Antibody interface design against a RelE/StbE toxin

A tyrosine on a helix, with a phenylalanine nearby, marks this site on the RelE/StbE family mRNA interferase toxin of a Candidatus Shapirobacteria type II toxin-antitoxin system. The binder is an antibody Fv. All structures and binding outcomes here are predictions, untested by experiment.

Target: MVEIVFSKTFCKFYSDRIFHSLKLSDRFVEQVKLFSRNSSSPFLADHQLQGEMKKYRAFSVTSDIRIIYQIIGDQTVRFVDTSTHEQVYGK

Starting antibody: VH: QVQLVQSGAEVKKPGASVKVSCKASGYNVILYHIHWVRQAPGQGLEWMGRIDFLLGLTKYAPRLQDRVTMTRDTSTSTVYMELSSLRSEDTAVYYCAREMFDGKDQYWGQGTTVTVSS VL: DVVMTQSPLSLPVTLGQPASISCKSSQSLVDSDDSGPPHWFQQRPGQSPRRLIYKISNRDSGVPDRFSGSGSGTDFTLKISRVEAEDVGVYYCMQNLTEPNTFGQGTRLEIK

Backbone model:
């Protein structure tokens, strides 16, 4: 079972965007549950980021929104930020 | 097994406050919201608001926002709904519920009867 | 607020006969890329509400297939193909597309 720690930056995005949208909140819960059970599921599109961000990984919440996280222990991750696809990959 | 267990019935006088608890068990509470819905005798359902466990953020129905306060305690997996300046029309059964929407499993508390009478 | 208007408010039905409940919304409930509300709830006497149908037509787990939902735009319907004694209760439609979430007035289904 994966333990999740939330950064202040992630919590700000959660409070500004996720919480206020019931649809996004439901999608967030669904994807985090899947991540906790099977982080290699293709529905997450989980992957290592590139360049200066290569110590981080990301997985999808929606087609545009991804959670950026860092592995900080054997079964512990930190959700550090979110981003749009364009912000992470320059598209 | 998911359960939502609410505190017992309350009798209050007009002008007082009531605080109803809802204890969640059998799932990872941090990911979910809890909704509060009330039902006056012989009447329909009224959505009161929601709270999340992660940050304790709230959204209240505009009709009630000046009188309702929701809080949570993650260490006990419990949410609270407090309604102040009680009136006779606040007499109702108060329900907590995990999710009311999309394809996720729904769970409701057993309800808490609040009676406001002089 | 989105107003949800149910009809009829009282629905006496003979056992084994069909029942139909209408729900009309004051605004379109079309979600841009997904079917939206309404959702349908059943409240049996003395019990908490339970969801029967979500997103217009999807049955919840354990809901008998005699229950079905349909509709679009502002006009929606819950149907029970053959009413059974256990179906007695009050039925509510609800929308959550725009907060505050709002319920219809309820339709009391009784066996006559």
């Amino acid at each position: 079972m994966v333990e999740i720690v939330f950064s202040k930056t992630f919590c700000k995005f959660y409070s500004d965007r996720i919480f206020h949208s019931l649809k996004l909140s439901d999608r967030f819960v669904e994807q985090v549950k899947l991540f906790s059970r099977n982080s290699s599921s293709p529905f997450l599109a989980d992957h290592q980021l590139q360049g200066e961000m290569k110590k981080y990984r990301a997985f999808s919440v929606t087609s545009d929104i991804r959670i950026i996280y860092q592995i900080i222990g054997d079964q512990t991750v930190r959700f550090v930020d979110t981003s749009t696809h364009e912000q992470v990959y320059g598209k | 097994q998911v359960q939502l267990v609410q505190s017992g019935a309350e009798v209050k006088k007009p002008g007082a406050s009531v605080k109803v608890s809802c204890k969640a068990s059998g799932y990872n509470v941090i990911l979910y919201h809890i909704h509060w819905v009330r039902q006056a005798p012989g009447q329909g359902l009224e959505w009161m608001g929601r709270i999340d466990f992660l940050l304790g953020l709230t959204k209240y129905a505009p009709r009630l926002q000046d009188r309702v306060t929701m809080t949570r305690d993650t260490s006990t997996s419990t949410v609270y709904m407090e309604l102040s300046s009680l009136r006779s029309e606040d007499t109702a059964v108060y329900y907590c519920a995990r999710e009311m929407f999309d394809g996720k499993d729904q769970y409701w508390g057993q309800g808490t009867t609040v009676t406001v009478s002089s | 607020d989105v107003v949800m208007t149910q009809s009829p408010l009282s629905l006496p039905v003979t056992l084994g006969q069909p029942a139909s409940i209408s729900c009309k919304s004051s605004q379109s409930l079309v979600d841009s890329d997904d079917s939206g509300p309404p959702h349908w709830f059943q409240q049996r006497p003395g019990q908490s509400p339970r969801r029967l149908i979500y997103k217009i037509s999807n049955r919840d787990s354990g809901v008998p297939d005699r229950f079905s939902g349909s509709g679009s735009g502002t006009d929606f319907t819950l149907k029970i193909s053959r009413v059974e004694a256990e179906d007695v209760g009050v039925y509510y439609c609800m929308q959550n597309l725009t907060e505050p979430n709002t319920f219809g007035q309820g339709t009391r289904l009784e066996i006559k």

Numbering is sequential along each chain. Antibody residues are marked heavy or light, and unmarked residues are the target's. Each design is compared with the parent sequence, meaning the best one so far.

Heavy L55S replaces a CDR-H2 leucine that rests against Cys11 and Tyr14. Due to this swap, the predicted interaction is severely undermined. No reliable bound arrangement emerges, perhaps because serine is too short to cover that surface.

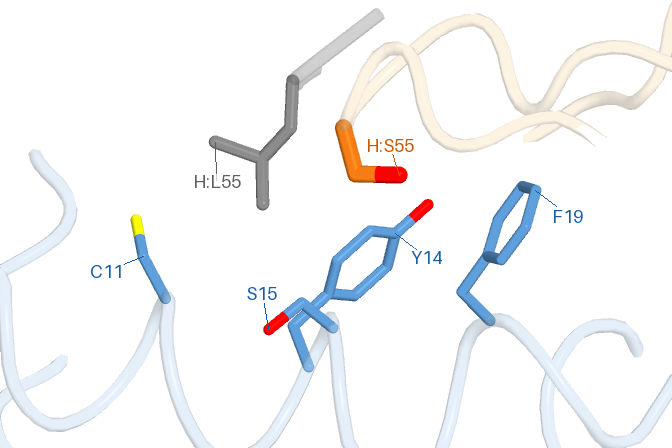
Heavy L55S overlaid on the parent's pose near Cys11, Tyr14, Ser15 and Phe19, with the old side chain gray, the new one orange and target residues blue. Here and below, any dashes link polar atoms that lie close in one sampled model; the discussion ignores those that don't recur across predictions.

Light I56V shortens a CDR-L2 residue with no lasting target contact. Modelling places it about level with the parent sequence, which is retained. Valine also stays clear of the target, so the missing methyl group probably matters little.

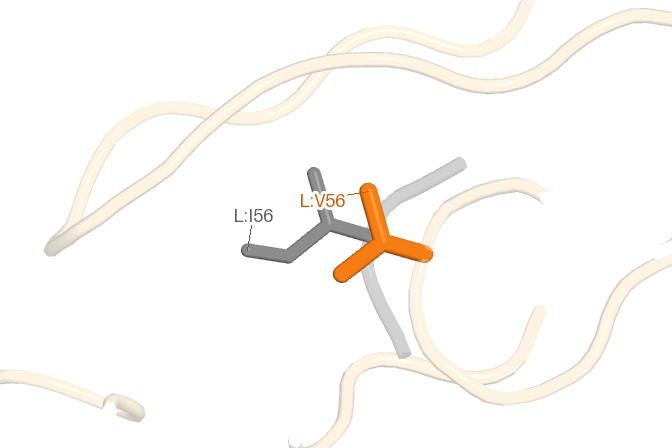
Light I56V, with no target residue close enough to draw.

Heavy R50S removes a CDR-H2 arginine that hydrogen-bonds to the Phe19 backbone and lies against Phe19 and Leu22. The likely effect is that binding gets much weaker. The antibody cannot be placed with confidence, and serine presumably lacks the reach for either role.

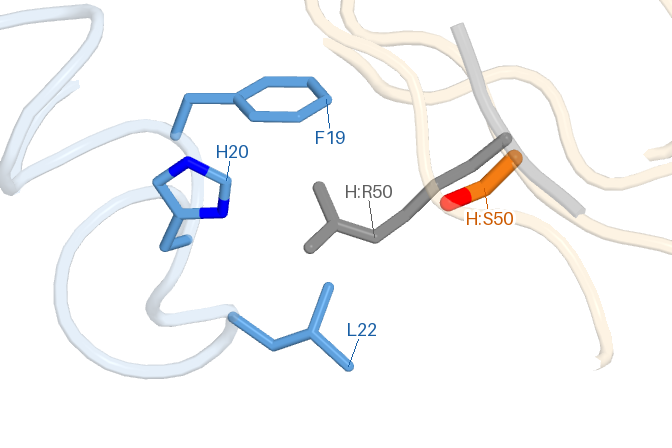
Heavy R50S overlaid on the parent's pose near Phe19, His20 and Leu22.

Heavy D52A and heavy D102E come together. In CDR-H2, heavy Asp52 hydrogen-bonds to Tyr14 and touches both it and Phe19, while in CDR-H3, heavy Asp102 sits against the similarly charged Asp26. Due to the pair, the predicted interaction is reinforced, and both swaps enter the parent sequence. Alanine keeps the aromatic contacts without the hydrogen bond, and glutamate forms a salt bridge with Lys33, which loses its bond to heavy Tyr32. Heavy Ile30 now meets Phe6, and heavy Leu31 meets Phe28. Removing a charge from beside the rings and pairing opposite charges could each help, but neither swap is tested alone.

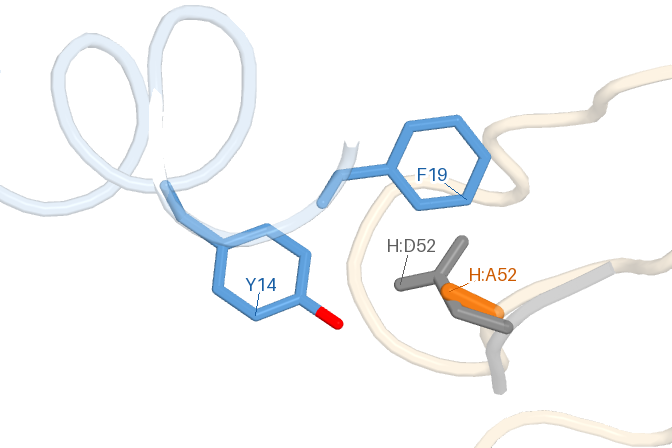
Heavy D52A beside Tyr14 and Phe19.

Heavy I30L changes the branching of a CDR-H1 residue touching Phe6. The prediction puts it below the parent sequence, so it is dropped. Leucine still touches Phe6, and the contacts do not explain the loss.

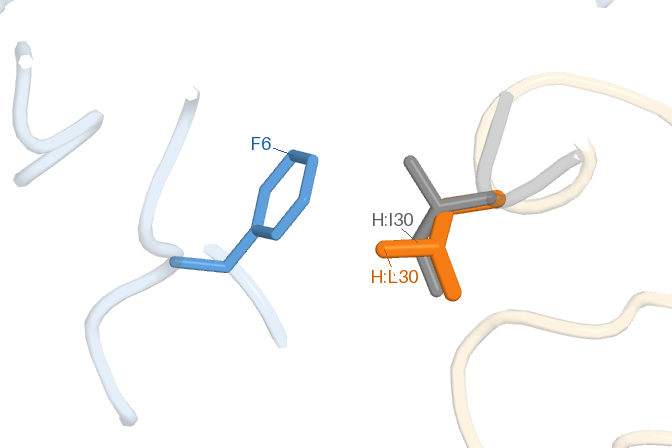
Heavy I30L beside Phe6.

Heavy A52L and heavy L57I alter CDR-H2 residues that both touch Tyr14 and Phe19, with heavy Leu57 also reaching Ser15. Binding is expected to get much weaker. No dependable complex is found. Crowding at heavy position 52 or altered branching at heavy position 57 could be responsible.

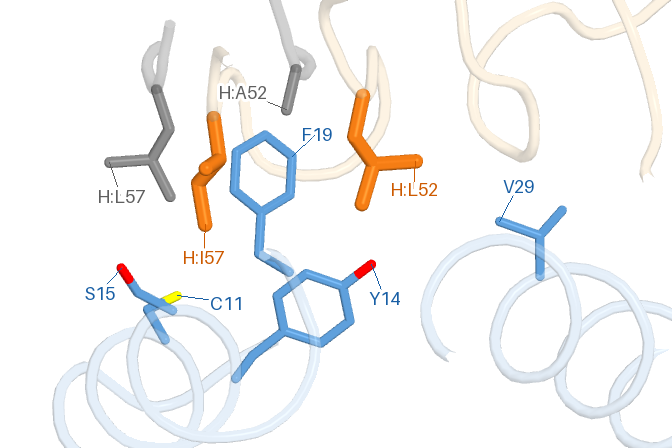
Heavy A52L and heavy L57I near Cys11, Tyr14, Ser15, Phe19 and Val29.

Heavy L54F puts a ring in place of a CDR-H2 leucine lying against Phe6 and Tyr14. Due to this swap, the modelled interaction is badly undermined. Phenylalanine keeps those neighbors and adds Phe10 and Cys11, but heavy Ile30 loses Phe6, heavy Ala52 loses Tyr14 and light Asn96 loses Leu22. The larger residue seems to gain local contact at the expense of the overall fit.

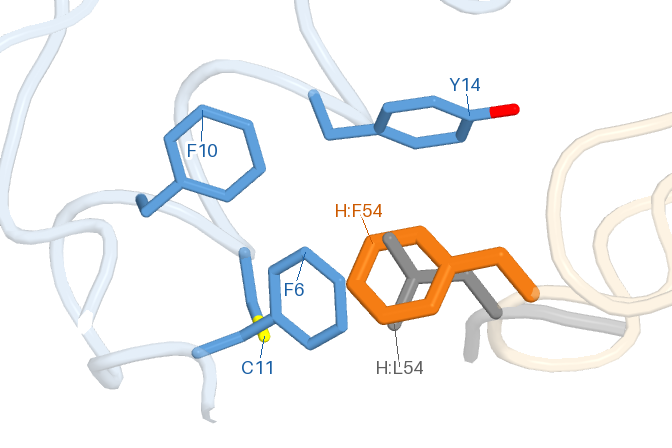
Heavy L54F among Phe6, Phe10, Cys11 and Tyr14.

Heavy H33E and heavy H35W change CDR-H1, where heavy His33 hydrogen-bonds to Tyr14 and touches Phe19, and heavy His35 only grazes Leu22. Modelling places the pair far below the parent sequence. Glutamate keeps Phe19 but bonds to Ser25 instead of Tyr14, and tryptophan finds no lasting target contact. A charge beside Phe19 or the bulk of tryptophan may be the cause.

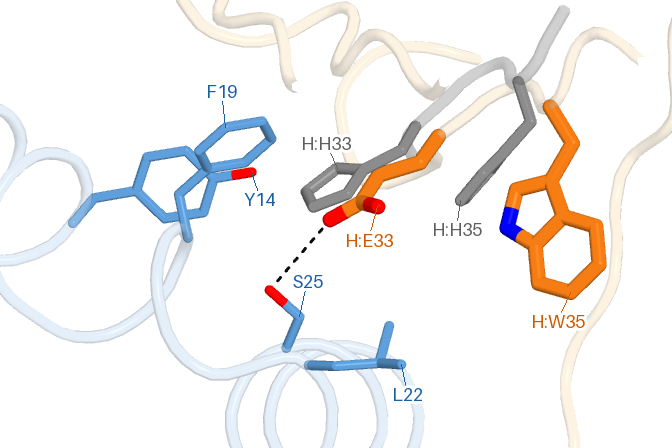
Heavy H33E and heavy H35W near Tyr14, Phe19, Leu22 and Ser25.

Heavy L31D replaces a CDR-H1 leucine that contacts Phe28 and Val32. The predicted effect is much weaker binding. The antibody's placement becomes uncertain, plausibly because this nonpolar patch cannot compensate a carboxylate for shedding its water.

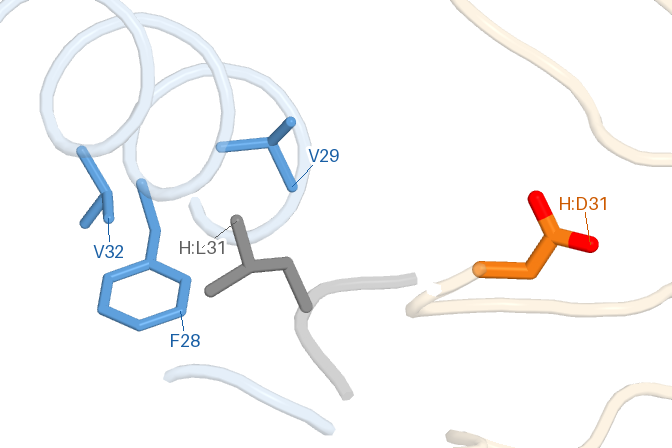
Heavy L31D overlaid on the parent's pose near Phe28, Val29 and Val32.

Heavy L54M and heavy L57P replace two CDR-H2 leucines, the first touching Phe6 and Tyr14, the second Tyr14, Ser15 and Phe19. Due to these swaps, the predicted interaction is greatly undermined. No convincing bound arrangement remains. Proline may distort the loop, though a cost from the more flexible methionine cannot be excluded.

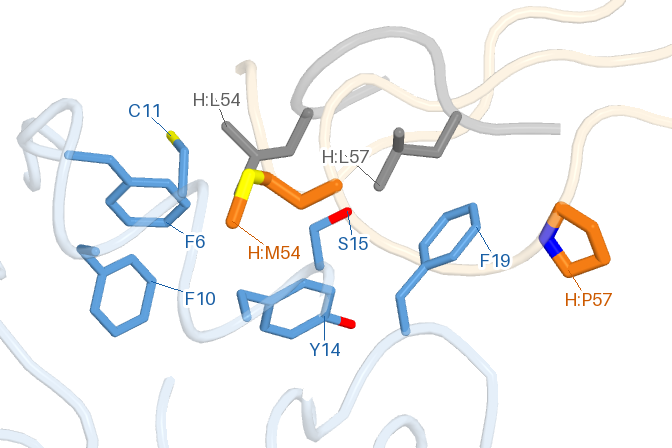
Heavy L54M and heavy L57P near Phe6, Tyr14, Ser15 and Phe19.

Light N101L replaces a CDR-L3 asparagine that just brushes Leu22. The prediction places it above the parent sequence, and it is carried forward. The new leucine also only brushes Leu22, while light Asn96 loses its contact there. A nonpolar neighbor may suit Leu22 better, but the contacts alone do not explain the gain.

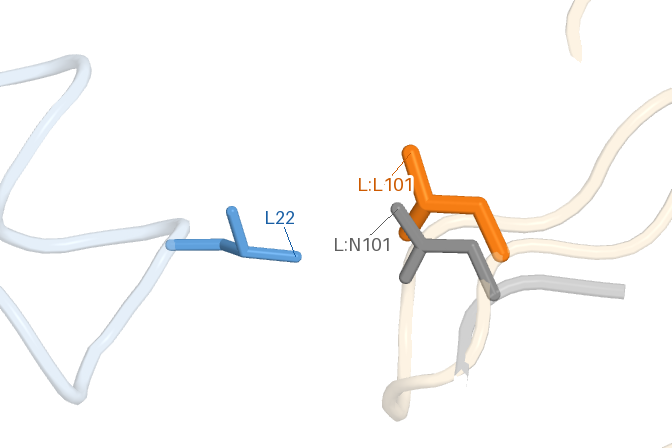
Light N101L beside Leu22.

Heavy L57A trims the CDR-H2 leucine spanning Tyr14, Ser15 and Phe19. The expected effect is that binding gets far weaker. The complex cannot be modelled reliably, which suggests that a methyl group is too small to cover this patch.

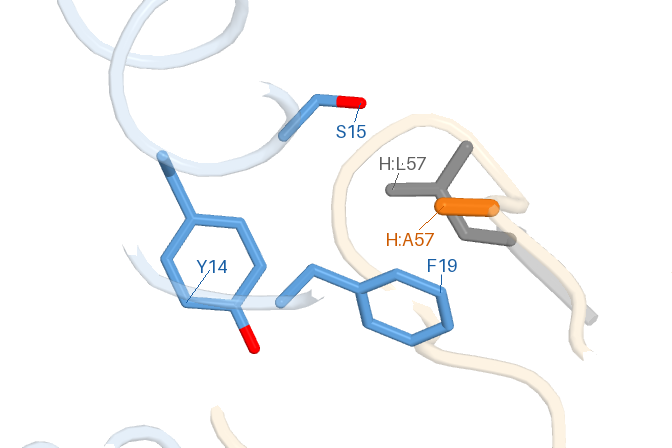
Heavy L57A near Tyr14, Ser15 and Phe19.

Heavy M100L changes a CDR-H3 residue without a persistent target contact. The predicted interaction is essentially undisturbed, and the parent sequence keeps methionine. Leucine makes no persistent contact either, probably leaving the target little to distinguish.

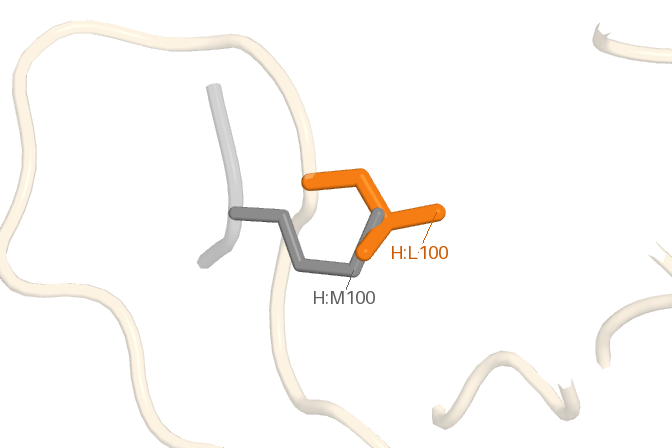
Heavy M100L, with no target residue close enough to draw.

Heavy G103V adds a side chain at a CDR-H3 position with no consistent target contact. Modelling places it above the parent sequence, and it is adopted. Valine rests against Glu30, heavy Met100 gains contact with Asp26 and Glu30, and the charge of heavy Glu102 no longer sits close to those two acids. The valine may reshape the loop, adding packing while easing repulsion.

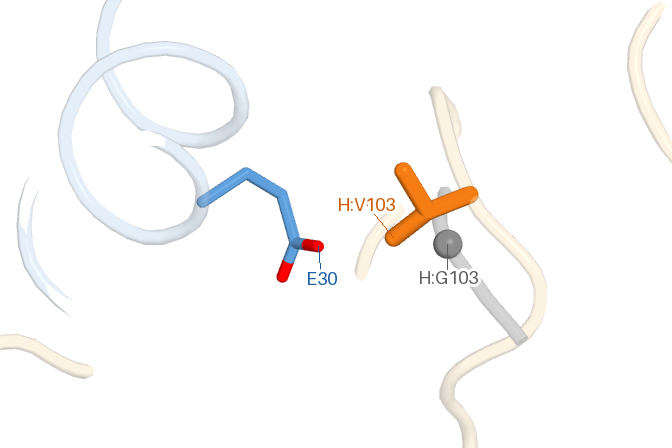
Heavy G103V beside Glu30.

Heavy H33F and heavy L55Q replace the histidine that bonds to Tyr14 and touches Phe19, and the leucine now resting on Cys11. Binding is predicted to get neither appreciably stronger nor weaker, so the parent sequence stands. Phenylalanine loses the hydrogen bond but contacts Phe19, Leu22 and Ser25, while glutamine keeps Cys11. Broader packing may offset the lost bond, and glutamine may supply the reach that serine lacks, although opposing effects could also cancel.

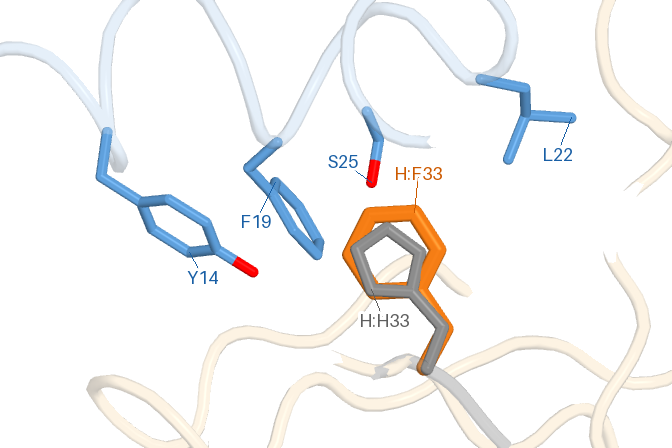
Heavy H33F near Tyr14, Phe19, Leu22 and Ser25.

The best design overall carries heavy D52A, heavy D102E, heavy G103V and light N101L. Its interface is modelled with confidence, and its predicted binding is far better than that of the starting antibody.

Best design: VH: QVQLVQSGAEVKKPGASVKVSCKASGYNVILYHIHWVRQAPGQGLEWMGRIAFLLGLTKYAPRLQDRVTMTRDTSTSTVYMELSSLRSEDTAVYYCAREMFEVKDQYWGQGTTVTVSS VL: DVVMTQSPLSLPVTLGQPASISCKSSQSLVDSDDSGPPHWFQQRPGQSPRRLIYKISNRDSGVPDRFSGSGSGTDFTLKISRVEAEDVGVYYCMQNLTEPLTFGQGTRLEIK

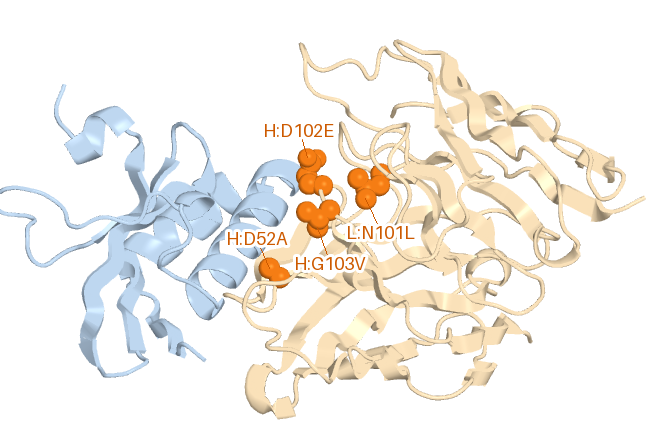
The whole final complex, with the target pale blue, the antibody pale orange and side chains that differ from the start as orange spheres.

The predictions favor closely fitted nonpolar side chains over the target's aromatic residues. Heavy Ile30 and heavy Leu31 cover the patch formed by Phe6, Phe28 and Val32, heavy Leu54 bridges Phe6 and Tyr14, and heavy Leu57 joins the small heavy Ala52 against Tyr14 and Phe19. Heavy Arg50 supplies a long hydrogen-bond donor for the Phe19 backbone. Heavy position 55 appears to need enough length to reach Cys11, and heavy position 33 seems to accept a histidine or phenylalanine ring. Near Leu22, leucine is preferred to asparagine at light position 101.

At the charged part of the site, the predictions favor CDR-H3 packing against Asp26 and Glu30 through heavy Met100 and heavy Val103, with backbone hydrogen bonds linking heavy Phe101 and heavy Glu102 to Asp26. In the best design, Lys33 pairs with heavy Asp105, and Lys23 with light Asp31 and light Asp34. The predictions argue against very short side chains at heavy positions 50, 55 and 57, a ring at heavy 54, an acid at heavy 31 and leucine at heavy 30. Bulk at heavy 35 or 52, an acid at heavy 33 and proline at heavy 57 also look unfavorable, though that evidence comes only from paired swaps.